Reading the interface between a minibinder and a viral glutaredoxin

The target is a glutaredoxin from a viral metagenome, possibly one domain of a larger protein.

Target sequence: MILITGNTCGKCEHLLARLKKENLLDRVVVHDYDDLKETIEGLEFLCRNELIERHLPVLVCGDEIVEHEATIVKKIKEANDEPQQTD

Starting design: NLEILEGAEVIQEGGRIKVKVRLIIDPKGGFKLEEIFEANSKREAKRKVYEIFIEALEEARRKAKRPKETLKALNKLLFRTLGMLKKLSN

Modelled complex:
Amino acid sequence: MILITGNTCGKCEHLLARLKKENLLDRVVVHDYDDLKETIEGLEFLCRNELIERHLPVLVCGDEIVEHEATIVKKIKEANDEPQQTD
Amino acid sequence: NLEILEGAEVIQEGGRIKVKVRLIIDPKGGFKLEEIFEANSKREAKRKVYEIFIEALEEARRKAKRPKETLKALNKLLFRTLGMLKKLSN
Repeated sequence: MILITGNTCGKCEHLLARLKKENLLDRVVVHDYDDLKETIEGLEFLCRNELIERHLPVLVCGDEIVEHEATIVKKIKEANDEPQQTD
Repeated sequence: NLEILEGAEVIQEGGRIKVKVRLIIDPKGGFKLEEIFEANSKREAKRKVYEIFIEALEEARRKAKRPKETLKALNKLLFRTLGMLKKLSN
């Protein structure tokens, strides 16, 4: 499960802050869009998922591309059945 | 000297979209991309552009003698081509 973010993206900053607050950041691999463009493998990834024209942030979940923050958070929560507040 | 020839052409004729992309890096870059195609919509044209550049990036990884310059040129051409498609009325 891969989250794509950008450096000058207010929505990305908001989402990352929410994921940090809810302890969800360790469930997702975060990649910077501008860093991805600097490698052949990264640019190929953007092409395969058709991400170049999409607004950030974007969650890549298998073949599914998710752009809406509430849905992104829901998908990340569903990736693990671990109960909150119980060790 | 590294010689880079790059070009993108996007023409809309009625319901058809014609796309040409070209990147030649000679003589020491050792890379050539030249594709011409037609599409019936912006969506189809964008999909074909993505497919072309996926194959070009894989070829560059295998064959490019100057991968950083080749990647930079492919990146520029890809974004330019997609930008031209975005401006079409469809």

The 90-residue binder sets two helices against a target helix and its flanking loops, from Lys37 to Glu53. From the binder's first helix, Tyr50, Ile54, Leu57, Glu58 and Arg61 line the target between Ile40 and Ile52, while Lys46 pairs with target Glu53. From the second, Leu71, Asn75, Leu78, Phe79 and Leu82 reach the target's Lys37 end, Leu43 and Ile52.

Every structure and effect described here comes from computer prediction, with nothing measured in a laboratory. Each variant is built on, and compared with, the best design so far, called the template. Replacements always refer to the binder.

Variant 1. I54K, L57M and N75D alter both helices. Ile54 rests on target Cys47 and Arg48, Leu57 on Ile40, Leu43 and Glu44, and Asn75 touches Leu43 and hydrogen-bonds to the Lys37 backbone. Predicted binding is much weaker, with no reliable placement of the binder. Lysine near target Arg48 and aspartate near Glu38 could both meet repulsion, but their effects cannot be separated.

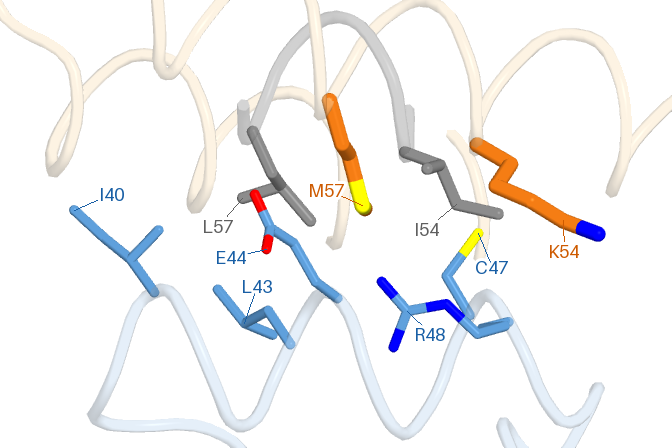
L57M and I54K beside target Ile40, Leu43, Glu44, Cys47 and Arg48, with old side chains gray, new ones orange and target residues blue. These views use one predicted model apiece and draw its polar contacts as dashes; the description keeps to bonds found in a majority of the models.

Variant 2. Y50W, F53N and F79H replace aromatic residues. Tyr50 lies against target Cys47, Glu50 and Ile52 and hydrogen-bonds to the Ile52 backbone; Phe53 grazes Cys47; Phe79 meets Lys37 and Ile52. This variant is expected to be a far weaker binder, and its position is unresolved. Losing the tyrosine hydroxyl and making the other sites more polar may each contribute.

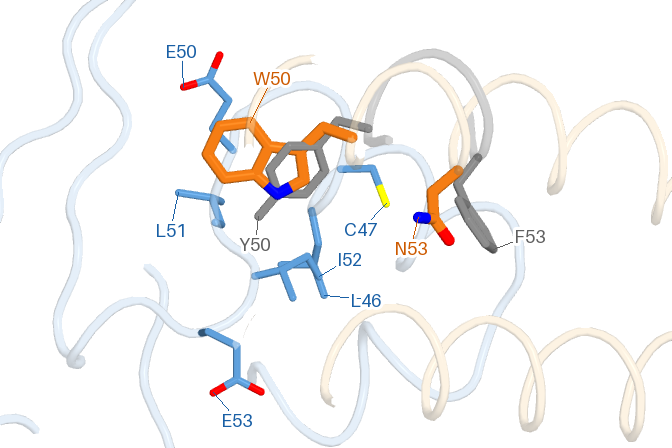
Y50W and F53N with target Leu46, Cys47 and Glu50 through Glu53.

Variant 3. R47H changes an arginine that only brushes target Glu50. Predicted binding is essentially unchanged, so the template stays. Histidine gains a hydrogen bond to Glu50, but a polar contact at the rim probably offers little over contact with water.

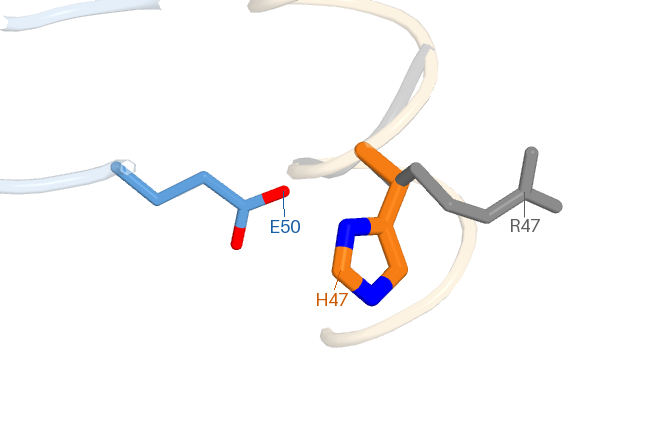
R47H beside target Glu50.

Variant 4. N75R replaces the asparagine that touches target Leu43 and bonds to the Lys37 backbone. It is predicted to stabilize the complex, and the variant becomes the template. Arginine keeps those interactions, lies along Lys37 and forms a salt bridge with Glu38, although binder Phe79 loses touch with Lys37. The likely benefit is a long side chain that both packs and delivers positive charge to an acidic neighbor.

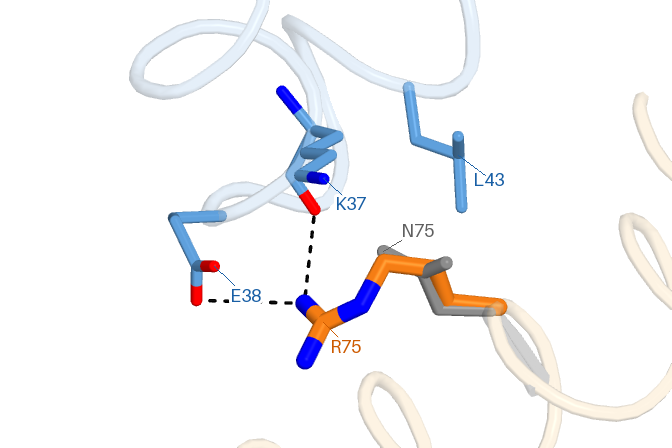
N75R with target Lys37, Glu38 and Leu43.

Variant 5. L71F, R75Y and F79I remodel the second helix. Leu71 covers target Glu38, Thr39, Ile40 and Leu43, Arg75 pairs with Glu38, and Phe79 now sits against Tyr33 and Ile52. Predicted binding is weaker. Tyr75 hydrogen-bonds to target Tyr33 and reaches Ile52, while Ile79 meets Glu53 instead of its predecessor's partners. The Glu38 salt bridge and Lys37 backbone bond disappear, and neither Phe71 nor Leu78 touches Leu43. These losses plausibly outweigh the gains.

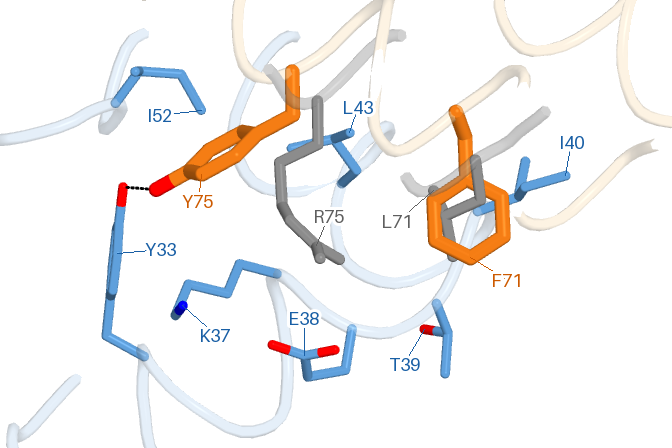
R75Y and L71F with target Tyr33, Lys37 through Ile40, Leu43 and Ile52.

Variant 6. Y50H, I54W and L57M run along the first helix. Tyr50 bonds to the target's Ile52 backbone, Ile54 contacts Glu44, Cys47 and Arg48, and Leu57 sits among Ile40, Leu43 and Glu44. The combination is predicted to destabilize the complex severely, leaving no trustworthy arrangement. Histidine may fall short of the backbone, and tryptophan may crowd the target helix.

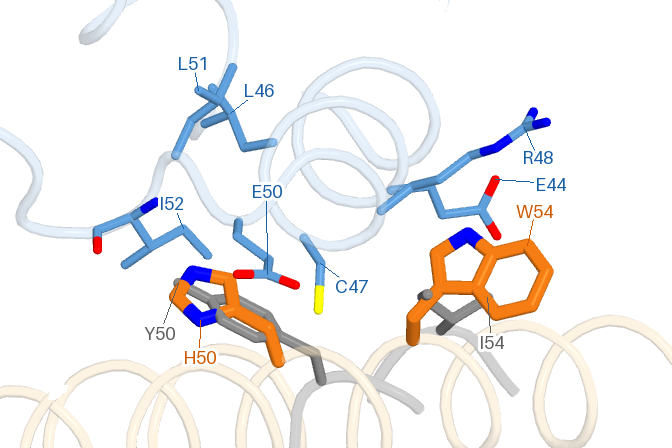
Y50H and I54W with target Glu44, Leu46 through Arg48 and Glu50 through Ile52.

Variant 7. L57D acts alone on the leucine nestled against target Ile40, Leu43 and Glu44. The result is expected to be a much weaker binder, with no dependable docking. Aspartate would bury a charge against hydrophobic side chains and beside an acid, which suggests that position 57 needs to be nonpolar.

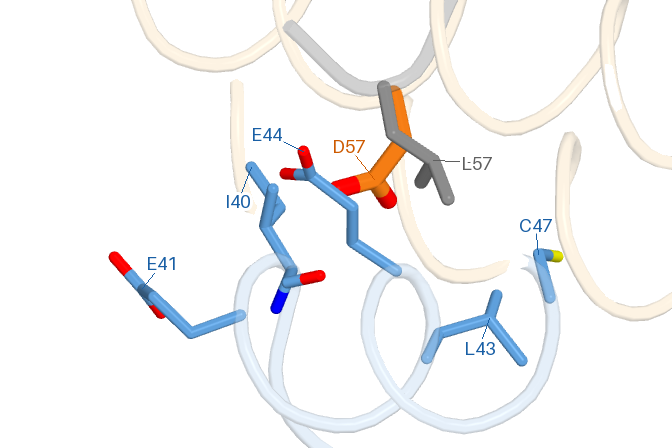
L57D laid onto the earlier design's pose, with target Ile40, Glu41, Leu43, Glu44 and Cys47.

Variant 8. F53I, A60G and K86I change residues that lightly touch target Cys47, Ile40 and Glu53, respectively. Predicted binding is far weaker. Ile53 still grazes Cys47, Gly60 has no lasting contact, and Ile86 leans on Glu53; elsewhere, Phe79 regains Lys37 and Ile54 loses Glu44. These small shifts do not explain so large a drop. A helix loosened by glycine, or a binder core deprived of phenylalanine, might.

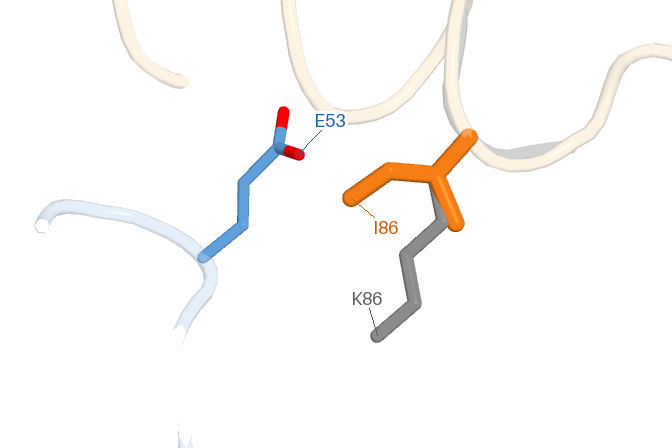
K86I beside target Glu53.

Variant 9. I54K and L57M return, now with L82K. Ile54 and Leu57 together cover the target helix from Ile40 to Arg48, and Leu82 touches Ile52. Predicted binding falls sharply, and no convincing complex emerges. The pair shared with variant 1 is suspect, though a lysine against hydrophobic Ile52 could be costly by itself.

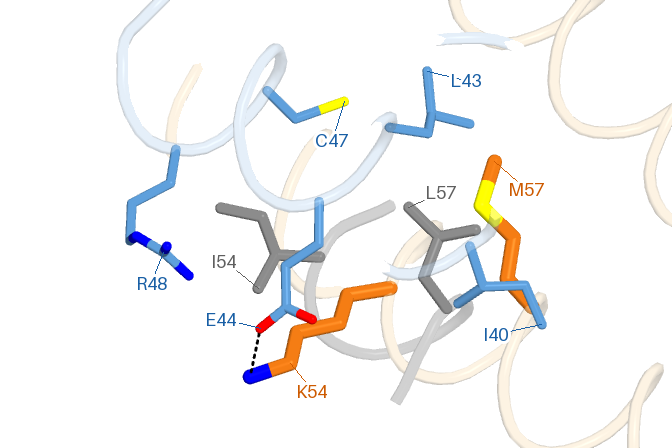
I54K and L57M with target Ile40, Leu43, Glu44, Cys47 and Arg48.

Variant 10. R61Y, R75E and L82W come together. Arg61 touches target Ile40 and now pairs with Glu44, Arg75 pairs with Glu38, and Leu82 meets Ile52. They are predicted to destabilize the complex greatly, and the binder's placement is uncertain. Neither salt bridge can survive, and Glu75 would face a like charge, so electrostatics is a reasonable explanation; tryptophan's bulk may add to it.

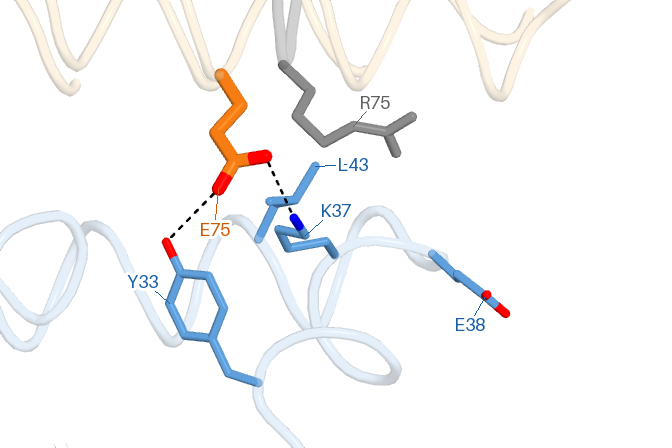
R75E with target Tyr33, Lys37, Glu38 and Leu43.

Variant 11. E58R reverses the charge of a residue that pairs with target Arg48 while lying against the like-charged Glu44. Predicted binding stays about level, and the template is retained. Arg58 pairs with Glu44 but sits near Arg48, apparently exchanging one mix of attraction and repulsion for another.

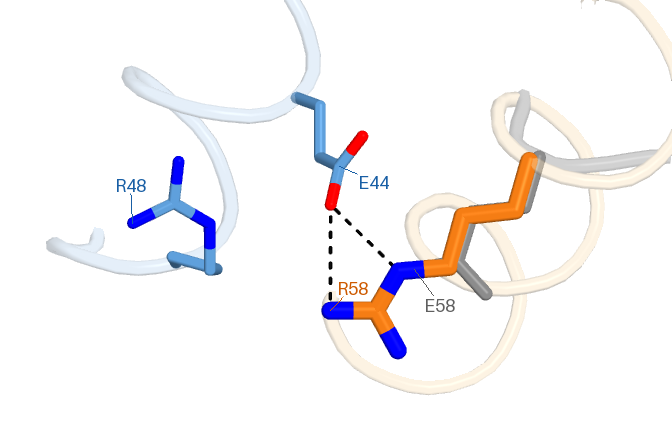
E58R with target Glu44 and Arg48.

Variant 12. F53K changes only the phenylalanine that skims target Cys47. This variant is expected to be a far weaker binder and has no well-defined position on the target. So slight a contact cannot account for that. Asparagine and isoleucine here also appear in heavily penalized variants, so Phe53 may support the binder's own fold.

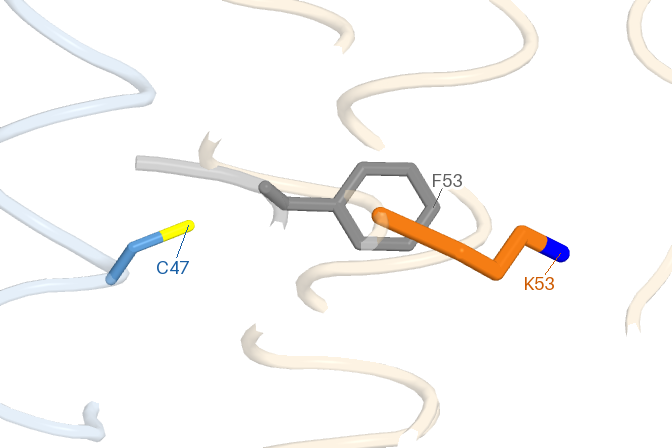
F53K laid onto the earlier design's pose, beside target Cys47.

Variant 13. R61K swaps one basic residue for another where arginine touches target Ile40 and pairs with Glu44. The predicted effect is neutral, and arginine stays. Lysine keeps the Ile40 contact and pairs with Glu41 instead, suggesting that either acid serves.

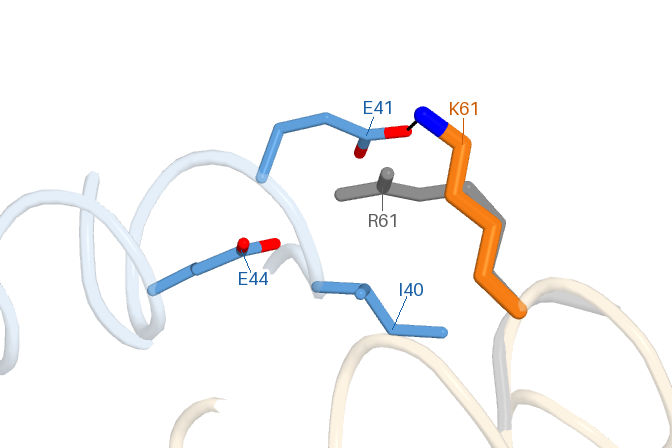
R61K with target Ile40, Glu41 and Glu44.

Variant 14. E3N, I54V and F79I are combined. Glu3, on a strand, has no regular target contact; Ile54 touches target Glu44, Cys47 and Arg48; Phe79 touches Tyr33 and Ile52. The variant is expected to be a stronger binder and becomes the template. Asn3 also lacks steady contact, Val54 keeps Cys47 and Arg48 but releases Glu44, Ile79 shifts to Glu53, and Leu78 loses Leu43. The contacts do not explain the gain. Smaller side chains may let the helices settle more comfortably, but no replacement is tested alone, and F79I also occurs in variant 5, where predicted binding is weaker.

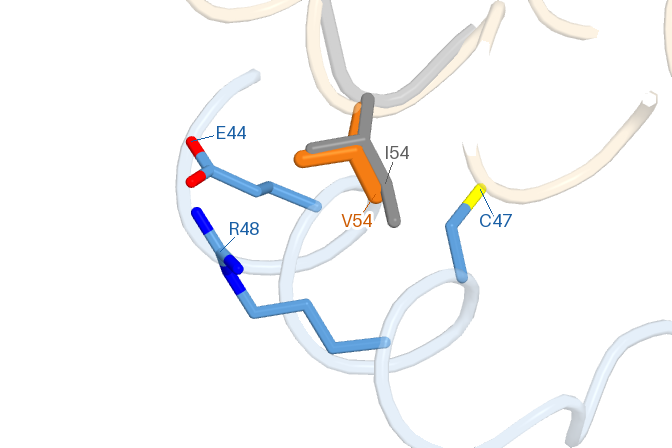
I54V with target Glu44, Cys47 and Arg48.

Variant 15. Y50L, R61Q and I79Q replace the tyrosine bonded to the target's Ile52 backbone, the arginine paired with Glu44, and the isoleucine against Glu53. Predicted binding is much weaker, and the binder sits differently. Leu50 now meets Leu43 and Glu44, Gln61 brushes Glu53, and Gln79 has no steady partner. The lost hydrogen bond and salt bridge may have helped set the original orientation.

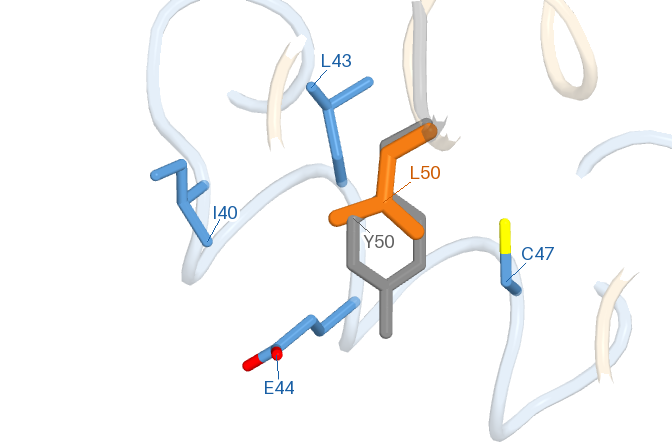
Y50L with the old binder laid onto the new pose, showing target Ile40, Leu43, Glu44 and Cys47.

Variant 16. L57I, L78R and L82K replace leucines: Leu57 contacts target Ile40, Leu43 and Glu44, while Leu78 and Leu82 both rest on Ile52. The set is predicted to destabilize the complex greatly, with no credible docking. Surrounding Ile52 with charges is the likelier cause, though isoleucine's different branching could also matter.

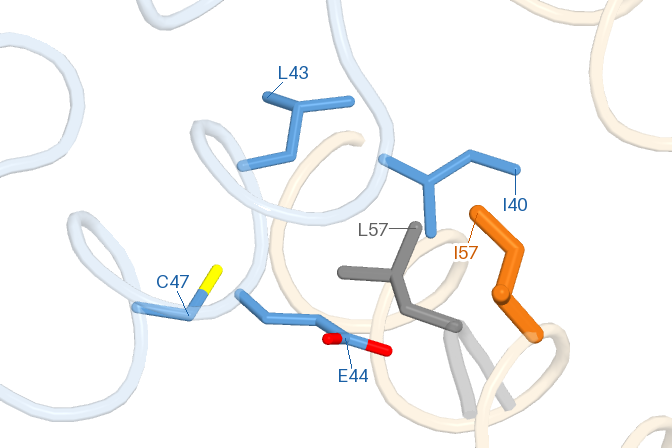
L57I with target Ile40, Leu43, Glu44 and Cys47.

The best design overall is variant 14, carrying E3N, I54V, N75R and F79I. It is expected to be a much stronger binder than the starting design, and its interface is modelled with confidence.

Final design: NLNILEGAEVIQEGGRIKVKVRLIIDPKGGFKLEEIFEANSKREAKRKVYEIFVEALEEARRKAKRPKETLKALRKLLIRTLGMLKKLSN

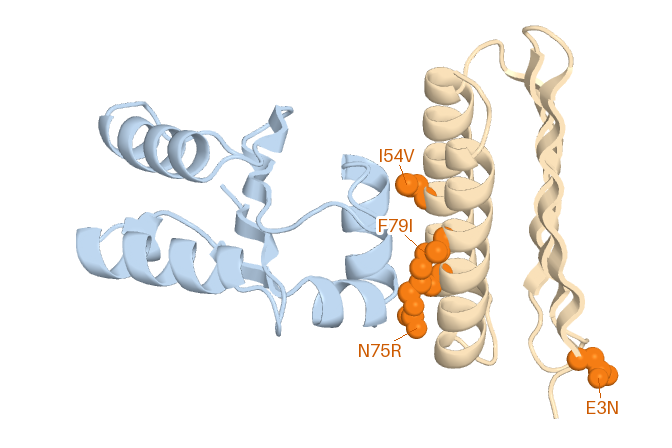
The whole final complex, with the target pale blue, the binder pale orange and side chains that differ from the start as orange spheres.

The predictions favor a binder that covers the target's Ile40, Leu43, Cys47 and Ile52 with nonpolar side chains and offers positive charge to the acids alongside. That means leucine at binder positions 57, 71, 78 and 82, a compact valine or isoleucine at 54, and tyrosine at 50 to reach the Ile52 backbone. Isoleucine suits 79 in the final combination. Arginine at 75, pairing with target Glu38, gives the only gain traced to a single replacement. Position 61 accepts arginine or lysine, 58 accepts either charge, and 47 tolerates histidine.

The clearest things to avoid are an acid at 57 and a lysine in place of Phe53, despite how little that residue touches the target. With less certainty, because the replacements come in groups, the predictions also disfavor losing Tyr50, bulk or charge at 54, an acid at 75, and charges against target Ile52.